Nanobody design against a Pseudomonas cold-shock protein

The target is a cold-shock protein from Pseudomonas.

Target sequence: MSDKIGRTGKVRDMDEVDKFGHIDVKYDKKLVYLPPEQAGDLEDGVEVVFDIEVVNGKPHAVNVKRK

Starting nanobody, numbered sequentially along the chain: QVQLVESGGGLVQAGGSLRLSCAVSGRLPDNQRLGWFRQAPGKEREFVAGIDWFFGVTYVADSAKGRFTISRDNAKNSVYLQMDSLKPEDTALYYCAADRPGGRRSISRPEGYAYWGQGTQVTVSS

The two are predicted to dock like this:
């Protein structure tokens, strides 16, 4: 399976107002960005399943769903 | 511990431009957020712009959209605020701020920030 497909991890660093954050997992030694359009009502500590899209050399979460 | 030193403020005529700099001490973790705030006399501290440092994603207050741009320079460990089309209403003391990873987070609110610089004055004459 691709190292970018079907990843799991916990949500962290969620912004209370602007609703962006990160996922507490490393890809290529980098934290994964959780953009607002993927975050919905997610809160810190929630486990998610997601795929990775590399944007400007940095991993972004896409297709994010609660586990 | 994070230390922040602002520079680049000054007196400028309305319609002019200034570039503020914020030198940040130490290595910034992947989840570091930084922001620019301002405070005019008799007013509350107001969000201007913020950046998710590692990812380069920016947030700009409505009052500054289209006129101000926040950016970073990894090599210089610095954050910039480019201010164009300045108005007398932009007159204020401008602060650079950094959050504490693991704390409560709000890029657009002062409560989301743990470390503050001493500020640099921007004065816009009519």
């Amino acid at each position: 399976m691709s190292d970018k497909i079907g990843r799991t991890g916990k949500v962290r660093d969620m912004d209370e107002v602007d609703k962006f954050g990160h996922i507490d997992v490393k890809y290529d030694k980098k934290l994964v960005y959780l953009p607002p359009e993927q975050a919905g009502d997610l809160e810190d500590g929630v486990e998610v399943v997601f795929d990775i899209e590399v944007v400007n050399g940095k991993p972004h979460a896409v297709n994010v769903k609660r586990k | 511990q994070v230390q922040l030193v602002e520079s680049g403020g000054g007196l400028v005529q309305a319609g002019g431009s200034l570039r503020l700099s914020c030198a940040v001490s130490g290595r910034l973790p992947d989840n570091q957020r930084l922001g620019w705030f301002r405070q005019a006399p008799g007013k509350e501290r107001e969000f201007v712009a913020g950046i998710d440092w590692f990812f380069g994603v920016t947030y700009v207050a409505d009052s500054a959209k289209g006129r101000f741009t926040i950016s970073r320079d990894n090599a210089k460990n610095s954050v910039y605020l480019q201010m164009d089309s300045l108005k007398p209403e932009d007159t204020a003391l401008y602060y650079c701020a950094a959050d504490r990873p693991g704390g409560r987070r709000s890029i657009s609110r002062p409560e989301g920030y743990a470390y503050w610089g001493q500020g640099t004055q921007v004065t816009v004459s009519s």

The structures and binding outcomes described here all come from computational prediction rather than measurement.

Trial 1 changes phenylalanine 54 to tryptophan in the binder's CDR2, and the edit is computed to be favorable. Both rings rest against the target's Lys30 and Lys58, and the backbone hydrogen bond to Lys58 stays. The differences are in CDR1, where the binder's Asp30 now reaches the target's Lys30 and hydrogen bonds to the backbone of its Leu31, which the binder's Asn31 also touches. The larger ring may help seat the neighboring loop. This variant becomes the working design.

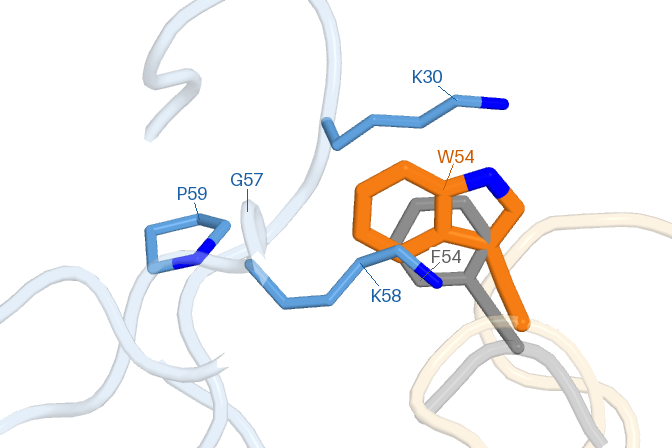
Phenylalanine 54 to tryptophan near the target's Lys30 and Lys58, with the old side chain in gray, the new one in orange and target residues in blue. Here and below, any dashes link polar atoms that lie close in one sampled model; the discussion ignores those that don't recur across predictions.

Trial 2, asparagine 31 to leucine in CDR1, comes out far behind in the prediction. Asn31 hydrogen bonds to the target's Asp13 and lies against both Asp13 and Leu31. Leucine is similar in size but cannot donate that bond, and it would put a hydrocarbon beside a carboxylate. That may be why the variant has no reliable placement on the target.

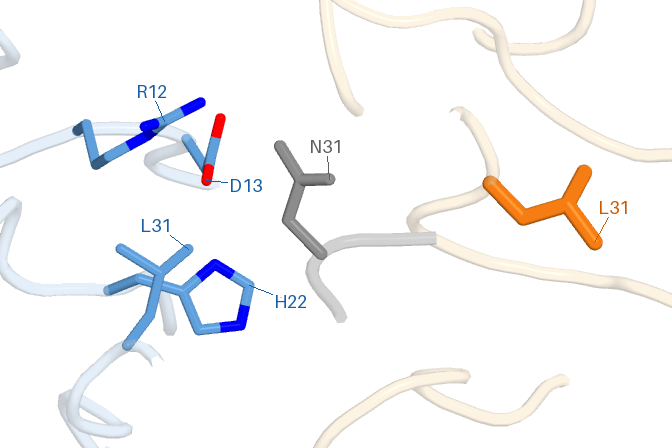
Asparagine 31 to leucine, overlaid on the earlier design's pose, with the target's Arg12, Asp13, His22 and Leu31.

Trial 3 combines tyrosine 59 to methionine in CDR2 with arginine 105 to tyrosine and arginine 109 to lysine in CDR3. The set is predicted to be very harmful, leaving the binding pose uncertain. In the working design, Tyr59 sits against the target's Asp18 and Phe20 and hydrogen bonds to its Tyr33. Arg105 forms a salt bridge with the target's Asp13, and Arg109 touches its Val17. The loss cannot be assigned to any one edit.

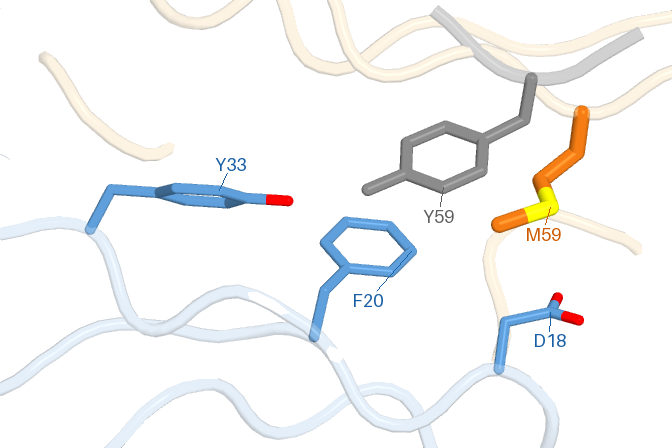
Tyrosine 59 to methionine, with the target's Asp18, Phe20 and Tyr33.

Trial 4 tests arginine 105 to tyrosine alone, and it is computed to be unfavorable. Arginine lies along the target's Asp13, pairs with its charge and makes a backbone-to-backbone hydrogen bond with Glu16. Tyrosine only grazes Met14, Asp15 and Glu16. The binder's Ser106 and Arg109 find new polar contacts, but its Arg33 and Arg104 lose their salt bridges and Ser108 loses its hydrogen bond. A neutral ring seems a poorer match for this acidic loop than a flexible, positive side chain.

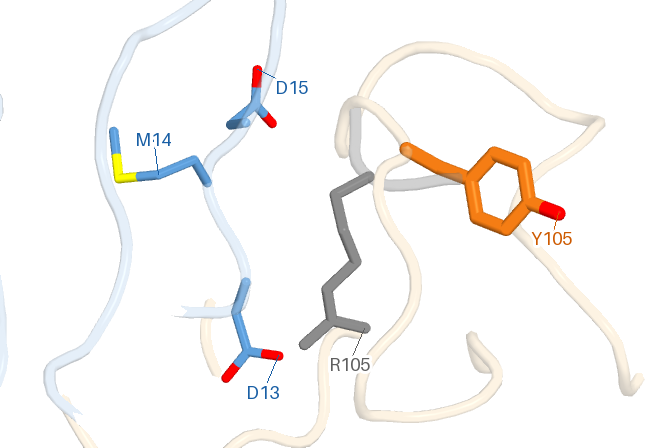
Arginine 105 to tyrosine, with the target's Asp13, Met14 and Asp15.

Trial 5 changes asparagine 31 to lysine, which is predicted to be strongly harmful. No dependable pose emerges to replace the one in which Asn31 hydrogen bonds to the target's Asp13. A positive charge might seem to suit an aspartate, but lysine is much longer than asparagine and the target's Arg12 is nearby. The site may require a short polar group.

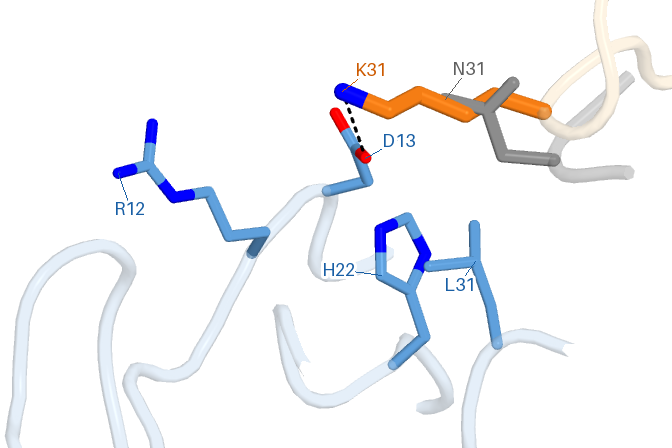
Asparagine 31 to lysine, with the target's Arg12, Asp13, His22 and Leu31.

In trial 6, arginine 109 to tyrosine in CDR3 comes out well behind in the prediction. Tyrosine keeps the contact with the target's Val17 and also lies against Glu16 and hydrogen bonds to it. Elsewhere, however, the binder's Arg105 no longer rests on the target's Asp13, and Ser108 loses its bond to Asp18. The local gain appears to be outweighed by disturbance to the loop, and perhaps by the loss of positive charge near an acidic surface.

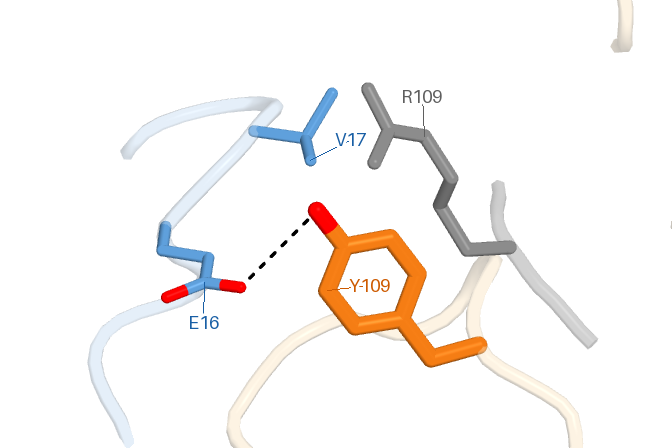
Arginine 109 to tyrosine, with the target's Glu16 and Val17.

Trial 7, serine 106 to asparagine in CDR3, is computed to be highly unfavorable, and the complex cannot be modelled with confidence. Ser106 only brushes the target's Asp15 and Val17, so lost contacts do not explain the result. The longer side chain may crowd the site or change the shape of the loop.

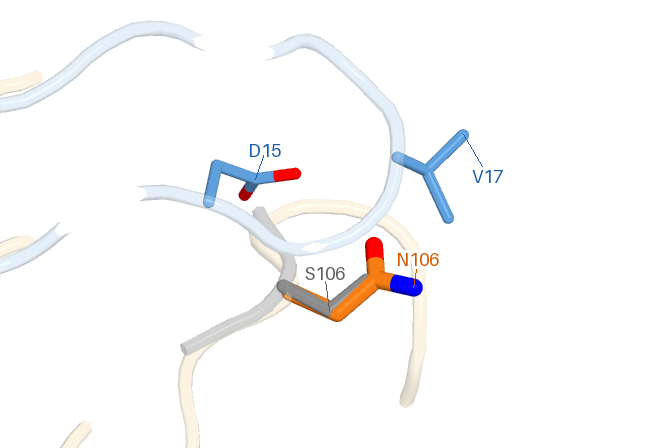
Serine 106 to asparagine, with the target's Asp15 and Val17.

Trial 8 changes phenylalanine 55 to tryptophan in CDR2, and the variant falls far behind in the prediction. Phe55 nestles among the target's His22, Val32, Tyr33, Lys58 and Pro59, whereas the tryptophan variant has no settled pose. A ring this closely surrounded probably has little room to grow, even though the same edit is accepted one position earlier.

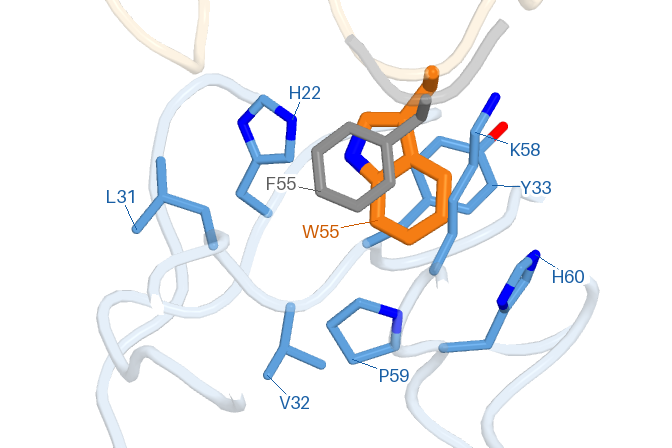
Phenylalanine 55 to tryptophan, with target residues including His22, Val32, Tyr33, Lys58 and Pro59.

Trial 9, aspartate 30 to isoleucine in CDR1, is predicted to be very harmful. Asp30 forms a salt bridge with the target's Lys26, touches its Lys30 and Leu31, and hydrogen bonds to the Leu31 backbone. Isoleucine retains only the contact with Leu31, and the binder's Asn31, Asp52 and Trp54 lose contacts too. A branched hydrophobic residue seems ill suited to this lysine-rich edge of the target.

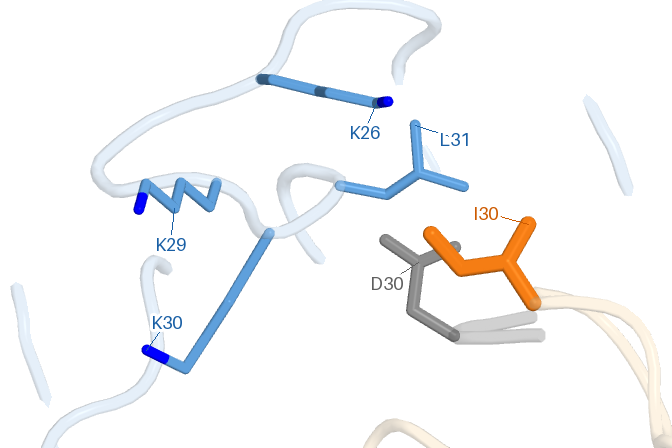
Aspartate 30 to isoleucine, with the target's Lys26, Lys29, Lys30 and Leu31.

Trial 10 makes three edits in CDR3: arginine 104 to leucine, serine 106 to histidine and serine 108 to glycine. Together they are computed to be strongly unfavorable, with no trustworthy pose. Leucine cannot make Arg104's salt bridge to the target's Glu16, and glycine lacks the hydroxyl that Ser108 offers near Asp18. Histidine also adds bulk at 106. Any of these could contribute.

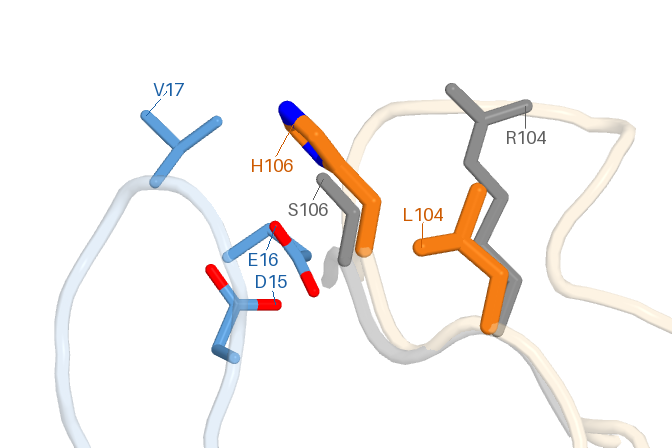
Serine 106 to histidine and arginine 104 to leucine, with the target's Asp15, Glu16 and Val17.

Trial 11, serine 106 to threonine, comes out ahead in the prediction. Like serine, threonine only skims the target's Asp15 and Val17, and elsewhere the binder's Asn31 loses its contact with the target's Leu31. The contacts do not account for the gain. Threonine keeps the short hydroxyl side chain that asparagine lacks, and its added methyl may steady the loop. The edit joins Trp54 in the working design.

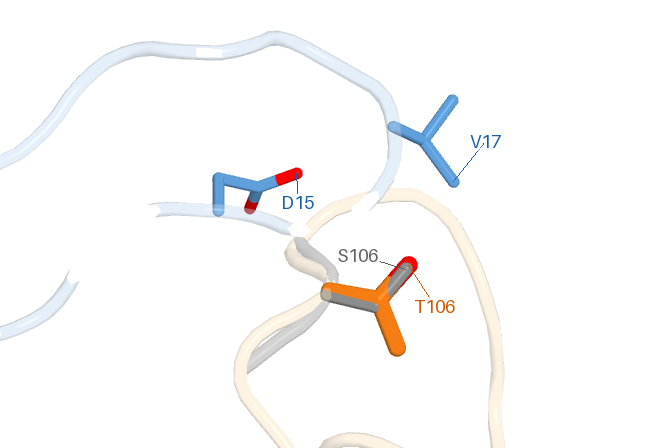
Serine 106 to threonine, with the target's Asp15 and Val17.

Trial 12 changes asparagine 31 to glutamine and is predicted to be severely harmful. Glutamine carries the same amide that Asn31 presents to the target's Asp13, only one carbon farther out, yet the variant has no well-defined pose. Taken with leucine and lysine, this suggests that the position needs both hydrogen bonding and the short reach of asparagine.

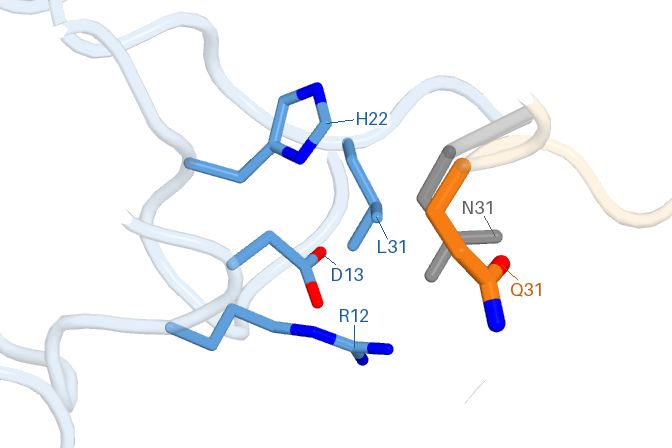
Asparagine 31 to glutamine, with the target's Arg12, Asp13, His22 and Leu31.

In trial 13, tyrosine 59 to alanine is computed to be very unfavorable. Alanine makes no lasting contact where tyrosine covers the target's Asp18 and Phe20 and hydrogen bonds to its Tyr33. The binder's Phe55 gains a backbone bond to the target's Lys58, but Asp52 loses its contact with Phe20, and Asp30 loses contacts as well. Tyrosine probably suits the target's exposed aromatic residues because it supplies both a ring and a hydroxyl.

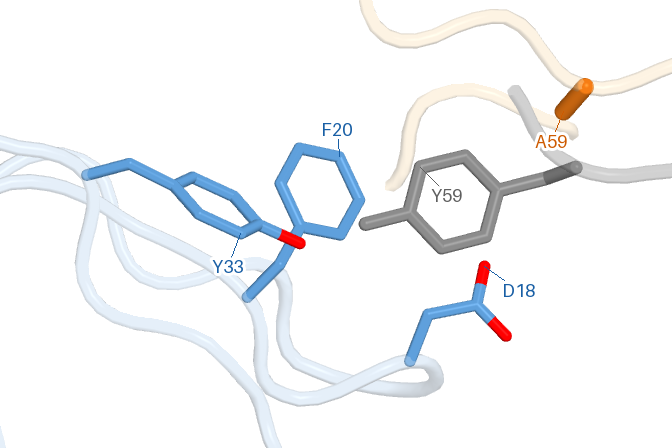
Tyrosine 59 to alanine, with the target's Asp18, Phe20 and Tyr33.

Trial 14, serine 108 to alanine, ends up far behind in the prediction. Removing the hydroxyl ends the hydrogen bond to the target's Asp18, and alanine has no consistent contact of its own. The salt bridge from the binder's Arg33 to the target's Asp15 also disappears. This small polar residue may help hold the binder in register with the acidic loop.

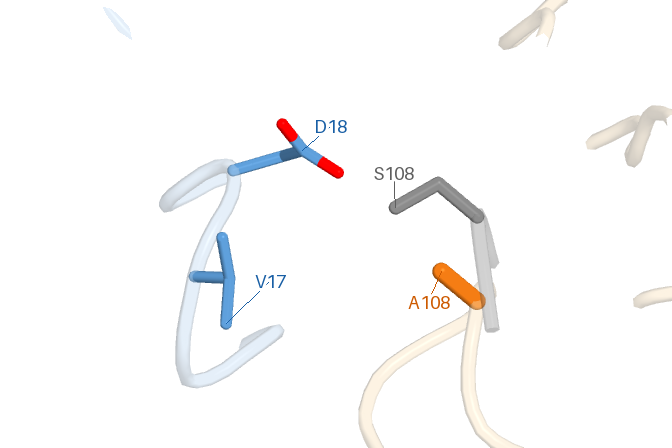
Serine 108 to alanine, with the target's Val17 and Asp18.

Trial 15 changes serine 108 to tyrosine, which is predicted to be highly harmful and leaves the binder's placement unresolved. Tyrosine has a hydroxyl, but at the far end of a large ring, where it is unlikely to reproduce serine's bond to the target's Asp18. Together with the alanine result, this points to a need for a hydroxyl close to the backbone.

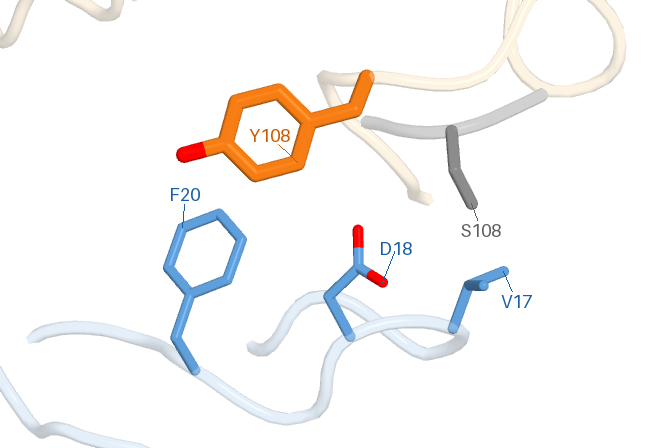
Serine 108 to tyrosine, with the target's Val17, Asp18 and Phe20.

Trial 16 combines aspartate 99 to asparagine, arginine 105 to lysine and alanine 114 to aspartate, all in CDR3, and is computed to be favorable. Positions 99 and 114 have no stable contact with the target before or after. Lys105 still lies along the target's Asp13 and keeps the backbone bond to Glu16, although the salt bridge is gone. The binder's Ile107 gains contact with the target's Asp18, while Asp30 loses its salt bridge, its backbone hydrogen bond and its contact with Lys30. These changes do not clearly explain the gain, and no single edit can be credited. All three enter the working design.

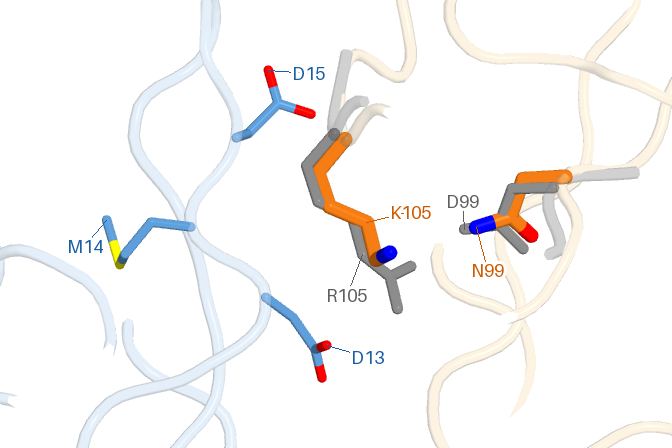
Arginine 105 to lysine and aspartate 99 to asparagine, with the target's Asp13, Met14 and Asp15.

Trial 17 brings together valine 57 to arginine in CDR2, lysine 105 to phenylalanine and threonine 106 to serine. The combination comes out far behind in the prediction. Arg57 keeps valine's contact with the target's Tyr33, adds a hydrogen bond to it and reaches Pro36, while Ser106 settles against Val17. Phe105 keeps the backbone bond to the target's Glu16 but leaves Asp13. The binder's Arg33 loses its salt bridge, and Trp54 and Phe55 lose contact with the target's Lys58 and His22, respectively. The result fits the earlier trials at 105 and 106, though the effects cannot be separated.

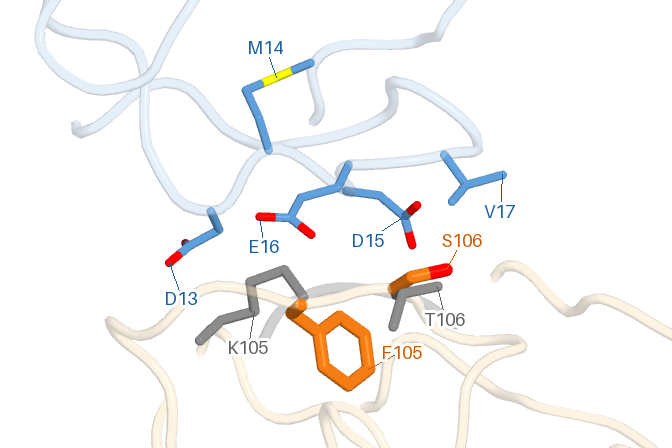
Lysine 105 to phenylalanine and threonine 106 to serine, with the target's loop from Asp13 to Val17.

Trial 18, arginine 33 to glutamine in CDR1, is predicted to be strongly harmful. Arg33 hydrogen bonds to the backbone of the target's Asp13, forms a salt bridge with Asp15 and lies against Phe20. The shorter, neutral glutamine maintains none of these. The binder's Asp30 picks up the target's Arg12 and Lys26, but Asp52, Trp54 and Lys105 all lose interactions. Arginine's reach and charge appear to anchor much of the interface.

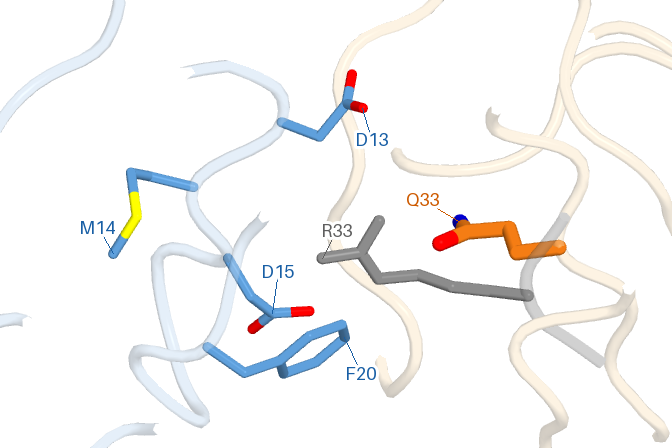
Arginine 33 to glutamine, with the target's Asp13, Met14, Asp15 and Phe20.

Trial 19 reverts tryptophan 54 to phenylalanine, and the predicted outcome is essentially unchanged. Either ring rests against the target's Lys58. The CDR1 contacts that accompanied tryptophan in trial 1 are already gone, which may be why its advantage no longer shows. The working design keeps Trp54.

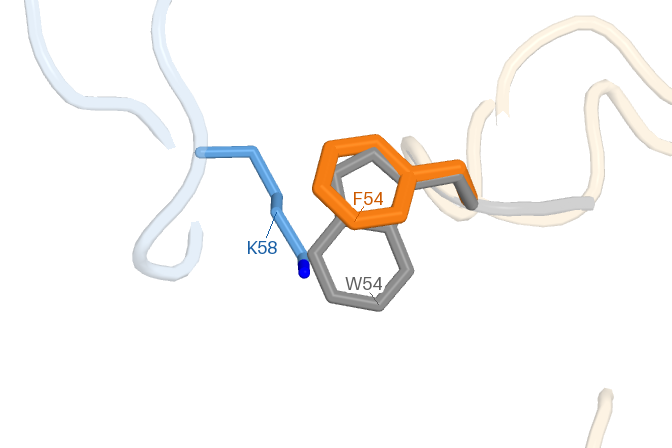
Tryptophan 54 to phenylalanine, with the target's Lys58.

The best design overall is the one from trial 16, carrying Trp54, Asn99, Lys105, Thr106 and Asp114. It comes out far ahead of the starting nanobody in the prediction, and its interface is modelled with confidence.

Final sequence: QVQLVESGGGLVQAGGSLRLSCAVSGRLPDNQRLGWFRQAPGKEREFVAGIDWWFGVTYVADSAKGRFTISRDNAKNSVYLQMDSLKPEDTALYYCAANRPGGRKTISRPEGYDYWGQGTQVTVSS

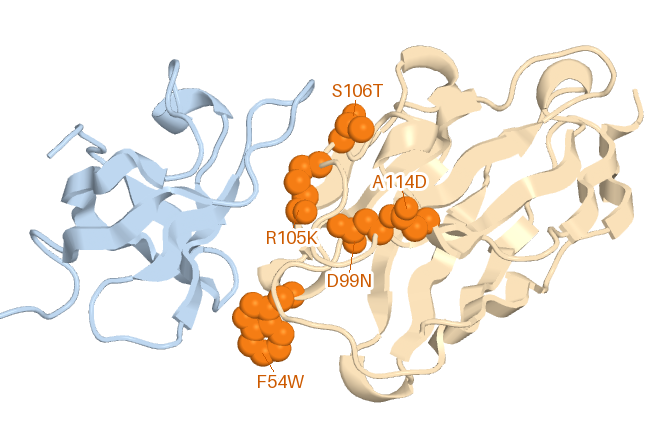
The final complex, with the target in pale blue, the binder in pale orange and the side chains that differ from the start as orange spheres.

Against the target's acidic loop, from Asp13 to Asp18, the predictions favor positive charges and precisely sized hydrogen bond donors. The binder's Arg33 pairs with Asp15, Asn31 bonds to Asp13 and Ser108 bonds to Asp18, and every replacement tried at these positions is computed to be very unfavorable. Position 105 favors lysine or arginine, 109 favors arginine over tyrosine, and 106 does best with threonine. The binder's Arg104 pairs with Glu16 and Ile107 touches Asp18 and Phe20, though neither is tested alone.

Against the target's Phe20, His22, Tyr33 and Lys58, the predictions favor aromatic side chains from CDR2: tyrosine at 59, phenylalanine at 55, and either tryptophan or phenylalanine at 54. The binder's Asp52 supports them with a hydrogen bond to His22. The predictions argue against enlarging positions 31, 55 and 108, placing aromatic rings at 105 or 109, putting isoleucine at 30, or gaining a local contact at the expense of the surrounding polar network.